# Side-chain changes in a minibinder against a DUF5675 protein

The target is a bacterial protein containing a DUF5675 domain. Its binding site is formed mostly by strands and loops, with exposed aromatic and aliphatic side chains set among polar and charged ones. The binder is a helical protein of 68 residues that meets this surface through its first and third helices. All structures and binding outcomes here come from prediction, and none has been measured.

Target sequence: MFIYLQRFNESEHDTLGLLFIDDLFWAFTLEDENRIKKLSGETRIPEGTYQIKLRTEGRLHERYKKRFPKMHQGMLHLQDVPGFEWIYIHIGNDEDDTAGCILVGDVVSTNIEEPGRLMKSSLAYQRIYSVITQAMERGEEVWIGVDE

Starting binder: RIRERLKRVAKRLWDTYNRASSSEELEEEIERVEREVEEMDDDDELLRPALKRLIKQFREAAAEWRSR

Modelled complex:
């Protein structure tokens, strides 16, 4: 399975994108802003192709296990990201929730005082999670191409 | 290329959203994009459905704005 993240807007606060699974458009994304020099919790990941595996430990894993006891099998963990160790696709609404991770949502919005914001993040995540984990259950490797 | 086409449309609608004074301005631009999609000569069977899905999501953003 191939996932593509097509970034379409960069601001001083965040990066907005489109998430594709097998050339079908599935959701909006939100990431941290682009920086030449990594600043912890405020820098988007580099362009590249990363394998996704399930991670079954850590704080987010335990939180999602409680929140989605029937669905959750592990966090969607991007492998071998240069300069970043714990990069996930997960639920969240704005740059304060991301810390380099990829947030998903079905609706983008803005307001007078803030940059981009995601809405319906939980619904988008659950839909994407199901498709990704079904591919893994079939024995497929799952790869994400970030802005390539 | 579906990704590049959706990128351009998403950027156009997002830029309108940021500049618009009202949800009606965003809705008008969405309608213009929708007509362009209906009228396009498309040889990729996946492109039109993908654009329609993108438009639907921006229509939902406009509806959320209208309810503020």

Every change is made in the binder. Each variant is built on and compared with the reference, the best design up to that point.

## 1. Leucine 6 to methionine

Leu6, in the first helix, rests against the target's Phe20 and Phe25. With methionine, predicted binding is stronger, and the change is carried forward. Met6 meets the same two rings, so the gain probably reflects a better fit of its flexible, unbranched chain.

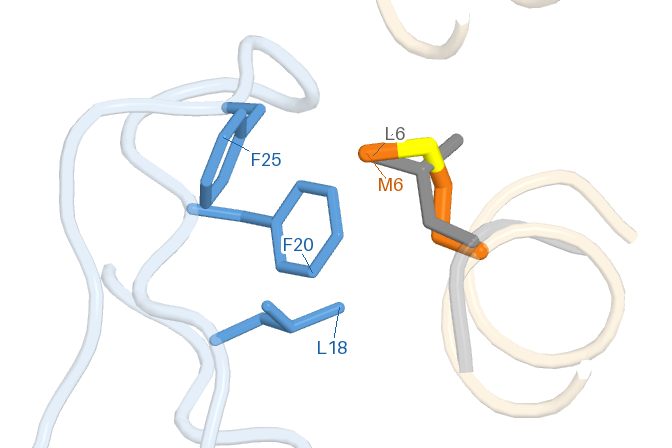
Leucine 6 to methionine beside Leu18, Phe20 and Phe25, with the old side chain gray, the new one orange and target residues blue. In every panel, a dashed line is a polar contact in that particular model; the text goes by what most predictions agree on, which may be fewer bonds.

## 2. Lysine 7 to arginine

Lys7, in the first helix, lies against the target's Gln6 and Phe8. Arginine leaves predicted binding essentially unchanged, and lysine stays. The contacts are the same, as suits an exchange between long, positively charged side chains.

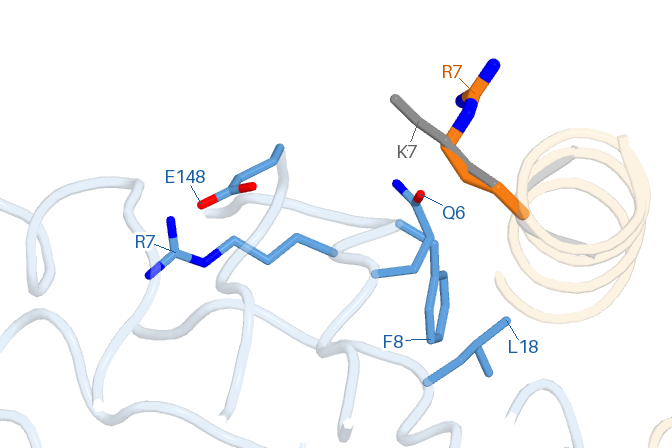
Lysine 7 to arginine, with target Gln6, Phe8 and Glu148.

## 3. Glutamate 64 to alanine

Glu64, late in the third helix, leans on the target's Met119. The variant is far inferior by the score. Ala64 hardly reaches the methionine, and a new hydrogen bond from binder Gln57 to the backbone of target Asp106 does not compensate. The length of glutamate may matter for covering Met119.

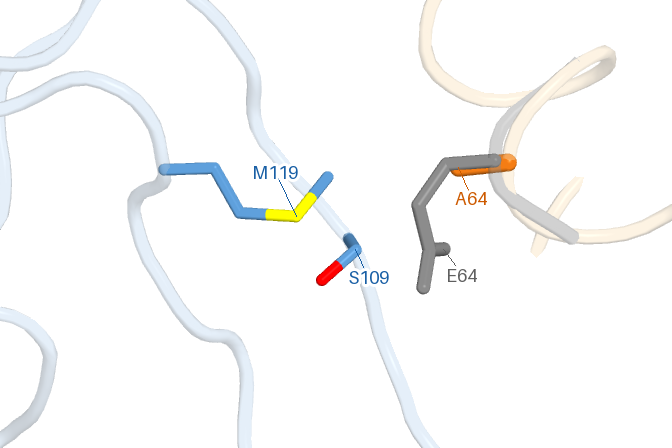
Glutamate 64 to alanine, with target Ser109 and Met119.

## 4. Leucine 54 to asparagine

Leu54, in the third helix, sits against the target's Phe25 and Phe28. Predicted binding is much weaker with asparagine, and the binder can no longer be placed reliably. A polar amide is probably a poor substitute for leucine against these aromatic rings.

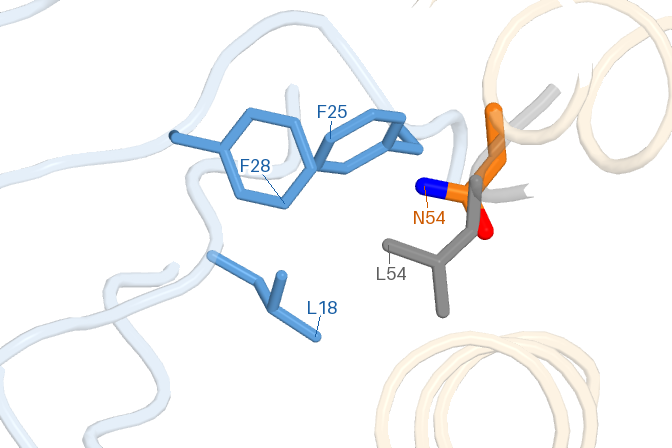
Leucine 54 to asparagine, with target Leu18, Phe25 and Phe28.

## 5. Glutamate 60 to isoleucine

Glu60, in the third helix, touches the target's Val107 and forms a salt bridge with its Lys120. The score is about level, so glutamate remains. Ile60 keeps the valine contact without the salt bridge. Elsewhere, binder Lys11 leaves target Phe8, and binder Arg68 loses its hydrogen bond to target Thr110. These interactions appear dispensable, or are offset by nonpolar contact with the valine.

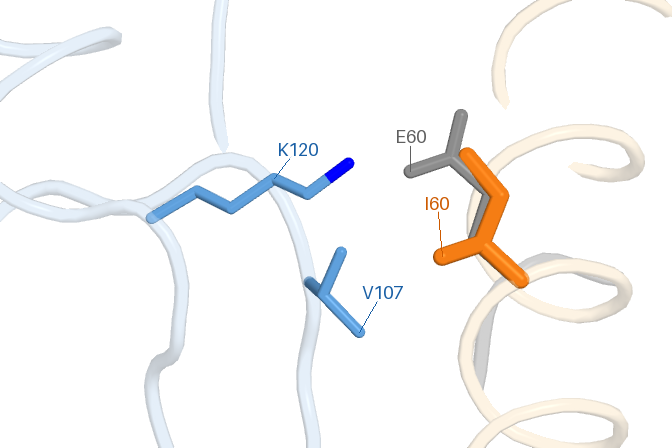
Glutamate 60 to isoleucine, with target Val107 and Lys120.

## 6. Isoleucine 2 to phenylalanine and glutamine 57 to arginine

Ile2, at the start of the first helix, only grazes the target's Asp23, while Gln57, in the third, contacts its Phe28. This variant is superior by the score and becomes the reference. Phe2 lies against target Phe20 and Asp23. Arg57 keeps Phe28 and adds a salt bridge and a backbone hydrogen bond with target Asp106, despite the like charge of target Arg127 nearby. Either the added aromatic contact or the charge pairing could explain the gain.

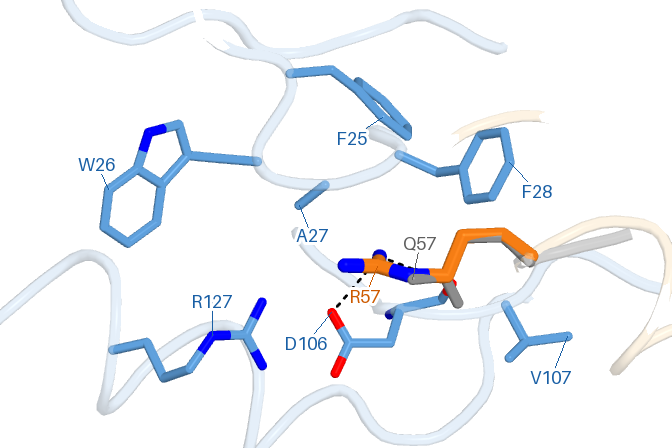
Glutamine 57 to arginine, with target Phe28, Asp106 and Arg127.

## 7. Tryptophan 14 to leucine

Trp14, in the first helix, spans the target's Phe8, Asn9, Leu16, Val108, Ser109, Thr110 and Gly116. Leucine makes predicted binding much weaker. It retains Phe8, Asn9 and Leu16 but loses the rest, and binder Tyr17 also parts from Thr110. The broad indole ring seems necessary to bridge the two sides of this patch.

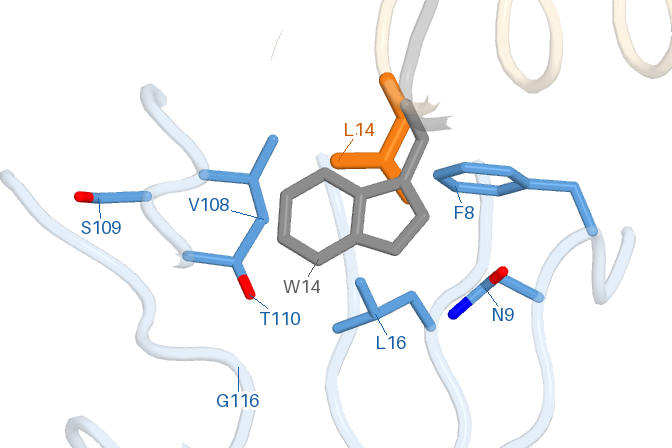
Tryptophan 14 to leucine, with target Phe8, Leu16, Val108 and Thr110.

## 8. Tyrosine 17 to histidine

Tyr17, a turn further along, covers the target's Ser109 and Thr110. By the score, histidine is markedly inferior. His17 reaches only Thr110, which loses its contacts with binder Trp14 and Asn18. Binder Lys11 also leaves target Phe8, although Arg57 gains target Phe25. The smaller ring probably supports the Thr110 loop less well.

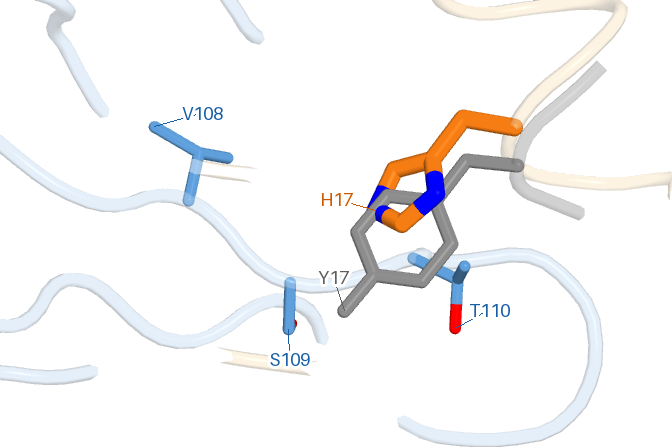
Tyrosine 17 to histidine, with target Val108, Ser109 and Thr110.

## 9. Arginine 3 to phenylalanine and methionine 6 to tyrosine

In the first helix, Arg3 lies along the target's Tyr4, Gln6 and Phe20 and pairs with its Asp147, while Met6 contacts its Phe20 and Phe25. Predicted binding is far weaker, and no dependable arrangement of the complex emerges. The lost charge pair, crowding by the new rings, or both may be responsible.

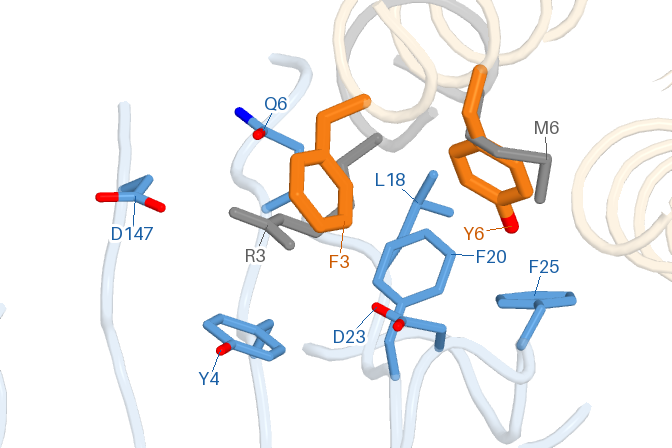
Arginine 3 to phenylalanine and methionine 6 to tyrosine, overlaid on the earlier design's pose, with target Tyr4, Phe20, Phe25 and Asp147.

## 10. Methionine 6 to alanine and aspartate 41 to proline

Met6 touches the target's Phe20 and Phe25, whereas Asp41 lies in a binder loop with no lasting target contact. The pair proves far inferior by the score. Ala6 retains only Phe20, and Pro41 stays off the interface, while binder Leu54 picks up target Leu18. A gap beside Phe25 is a plausible cause, but proline may also disturb the binder's loop.

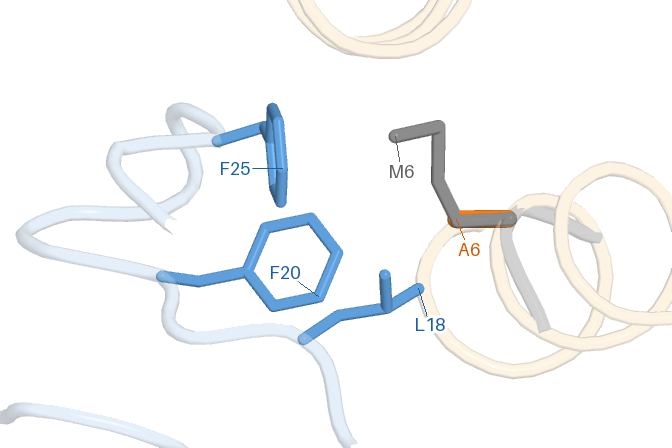
Methionine 6 to alanine, with target Leu18, Phe20 and Phe25.

## 11. Alanine 10 to leucine and arginine 68 to leucine

Ala10, in the first helix, fits against the target's Phe8 and Leu18. Arg68, the binder's last residue, hydrogen-bonds to the backbone of target Thr110. Predicted binding becomes much weaker, leaving the binder's position uncertain. Leucine may be too large at position 10, particularly as variant 5 loses the Arg68 bond without evident cost, but the two changes are not separated.

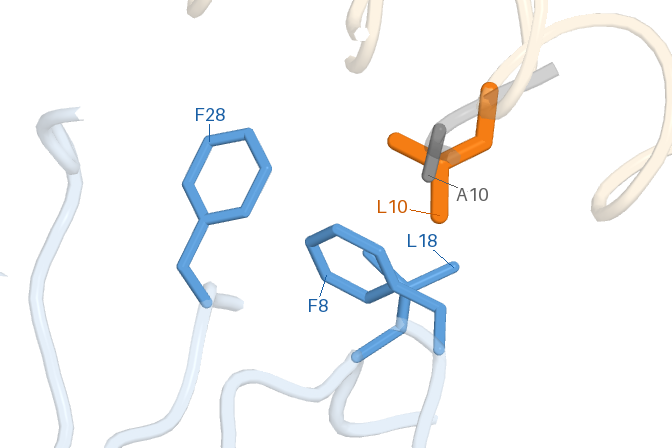
Alanine 10 to leucine, with target Phe8, Leu18 and Phe28.

## 12. Lysine 7 to tryptophan

In the present reference, Lys7 contacts the target's Gln6 and Phe8 and hydrogen-bonds to the backbone of its Glu148. Tryptophan is greatly inferior by the score. It keeps Gln6 and Phe8 but bonds to the backbone of target Arg7 instead. Binder Arg3 loses its salt bridge to target Asp147, and binder Lys11 leaves Phe8. Since arginine is tolerated, a flexible, positive side chain probably suits this spot near the target's acidic end.

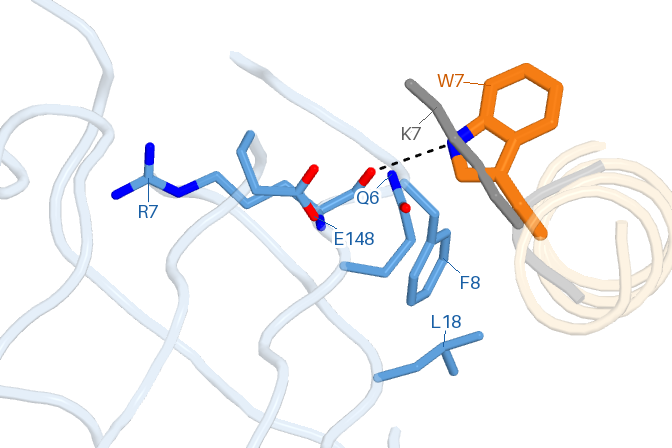
Lysine 7 to tryptophan, with target Gln6, Arg7, Phe8 and Glu148.

## 13. Asparagine 18 to leucine and arginine 57 to lysine

Asn18, in the first helix, hydrogen-bonds to the target's Thr110, and Arg57 engages its Phe28 and Asp106. Together the changes give much weaker predicted binding, with no trustworthy model of the interface. Leucine cannot make the side-chain hydrogen bond, and lysine keeps the charge without arginine's flat guanidinium group. Either could matter.

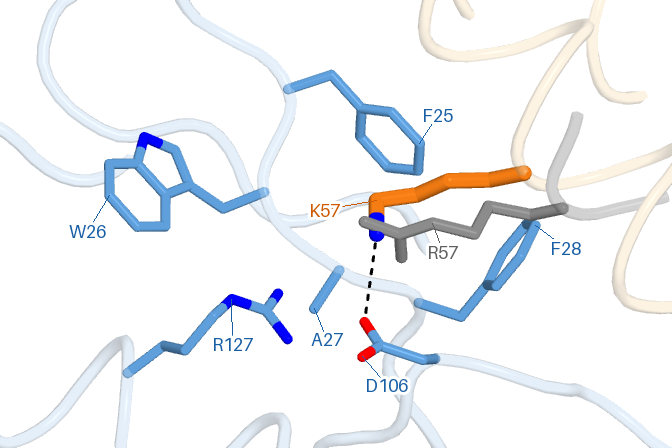
Arginine 57 to lysine, with target Phe28, Asp106 and Arg127.

## 14. Arginine 57 to proline

Arg57 lies against the target's Phe28 and holds its Asp106 by a salt bridge and a backbone hydrogen bond. With proline, the design is far inferior by the score. Only the Phe28 contact survives. Binder Phe58 and Glu64 leave target Val108 and Met119, respectively, and binder Arg53 moves toward target Trp26 and the like-charged Arg127. Proline probably distorts the third helix as well as removing the charge pair.

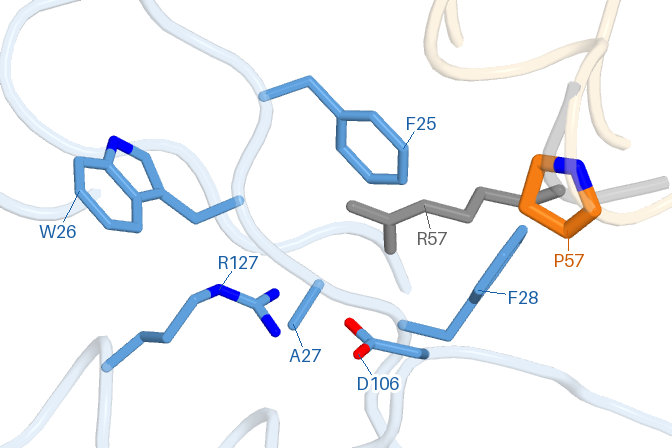
Arginine 57 to proline, with target Trp26, Phe28, Asp106 and Arg127.

## 15. Leucine 54 to asparagine and arginine 68 to alanine

Leu54 contacts the target's Phe25 and Phe28, and Arg68 bonds to the backbone of its Thr110. Predicted binding is far weaker, and the docking is unresolved. Asn54 alone has this effect in variant 4, so the result says little about Ala68.

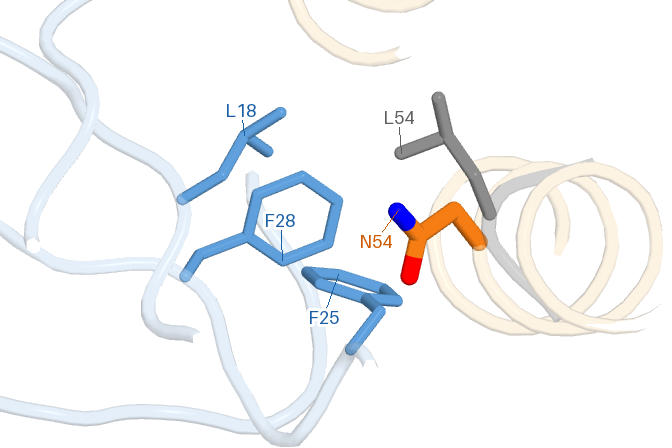
Leucine 54 to asparagine, overlaid on the earlier design's pose, with target Leu18, Phe25 and Phe28.

## 16. Phenylalanine 2 to methionine and lysine 11 to serine

Phe2 rests on the target's Phe20 and Asp23. Lys11, also in the first helix, touches target Phe8 and hydrogen-bonds to target Asn9. The score ranks this variant as much inferior. Met2 merely brushes its partners, and Ser11 bonds to the Phe8 backbone instead. Binder Arg3, Lys7 and Asn18 lose their polar links to target Asp147, Glu148 and Thr110, although Arg57 gains target Phe25. The first helix seems to sit less snugly, through either change or both.

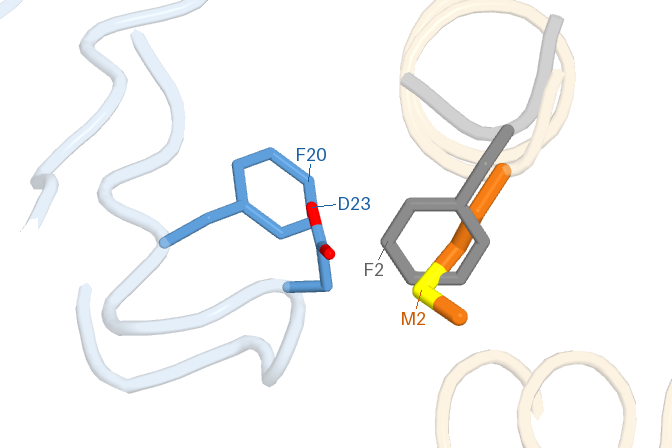
Phenylalanine 2 to methionine, with target Phe20 and Asp23.

## 17. Lysine 11 to asparagine and arginine 68 to histidine

Lys11 reaches the target's Phe8 and Asn9, and Arg68 reaches the backbone of its Thr110. The variant has far weaker predicted binding and no well-defined placement. Both changes shorten a side chain and remove most or all of its positive charge, but the contacts cannot show which matters.

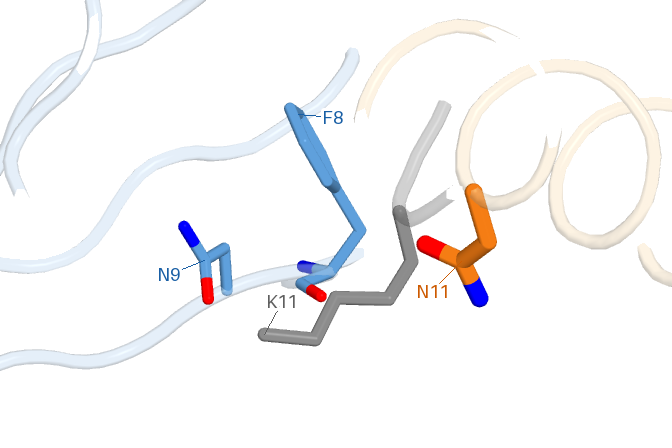
Lysine 11 to asparagine, with target Phe8 and Asn9.

## 18. Alanine 50 to tryptophan and glutamate 60 to glutamine

Ala50, in the third helix, scarcely meets the target's Phe25, while Glu60 contacts its Val107 and Lys120. The combination is far inferior by the score, and the modelled complex is unreliable. Because position 60 tolerates isoleucine, crowding by Trp50 is the likelier cause, though it is not tested alone.

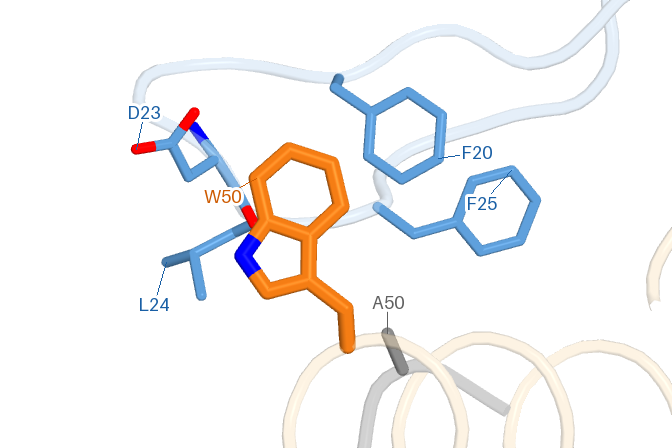
Alanine 50 to tryptophan, with target Phe20, Asp23, Leu24 and Phe25.

## 19. Alanine 50 to asparagine

Ala50 again starts with only marginal contact to the target's Phe25. Asparagine gives stronger predicted binding and is kept. Asn50 hydrogen-bonds to the backbone of target Asp23 and Phe25 and touches target Leu24. Binder Leu46, Arg57 and Arg68 gain contacts with target Asp23, Phe25 and Ser109, respectively, while binder Lys11 leaves target Phe8 and Asn18 loses its bond to target Thr110. A compact amide apparently satisfies exposed backbone groups that alanine cannot.

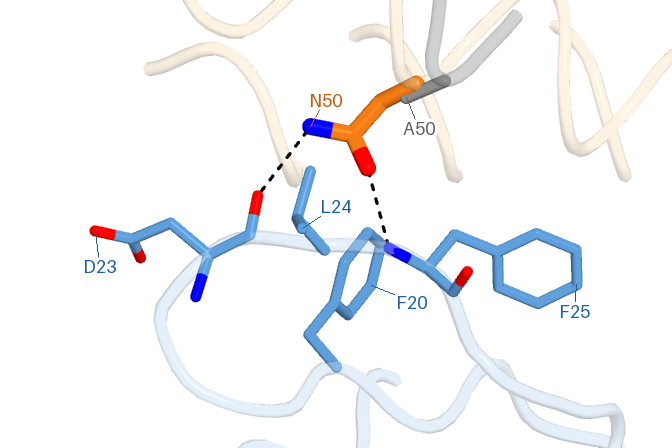
Alanine 50 to asparagine, with target Phe20, Asp23, Leu24 and Phe25.

## The resulting design and the target's preferences

Variant 19 is the best design overall. It combines isoleucine 2 to phenylalanine, leucine 6 to methionine, alanine 50 to asparagine and glutamine 57 to arginine. Its predicted binding is far stronger than that of the starting binder, and its interface is modelled with confidence.

Final binder: RFRERMKRVAKRLWDTYNRASSSEELEEEIERVEREVEEMDDDDELLRPNLKRLIKRFREAAAEWRSR

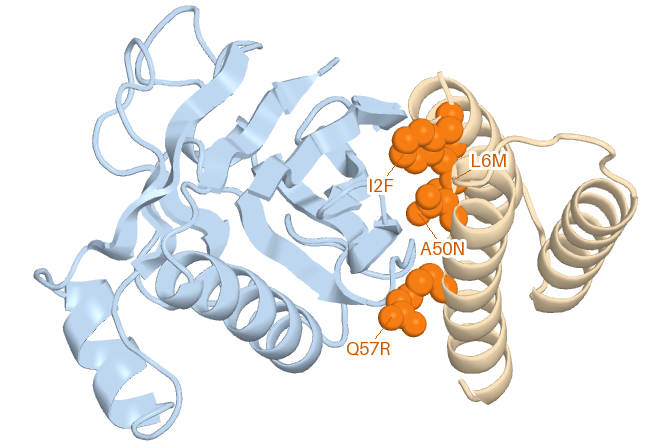
The whole final complex, with the target pale blue, the binder pale orange and the side chains that differ from the start as orange spheres.

The predictions favor well-fitted nonpolar cover for the target's Phe20, Phe25 and Phe28, supplied by binder Met6 and Leu54, with Phe2 a possible contributor. They favor large aromatic rings at binder positions 14 and 17, with tryptophan bridging from target Phe8 to the Thr110 loop and tyrosine resting on that loop.

Around this core, the preferred binder side chains are a small amide at 50 for the target's backbone, lysine or arginine at 7, and one longer than alanine at 64 for target Met119. Binder Arg57 pairs well with target Asp106, although its benefit is not isolated, and position 60 accepts either glutamate or isoleucine. Evidence from paired changes more tentatively supports keeping binder Arg3, Ala10 and Lys11.

The predictions argue against asparagine at 54, smaller side chains at 14, 17 and 64, tryptophan at 7, proline within the third helix and, less certainly, added bulk at 10 or 50.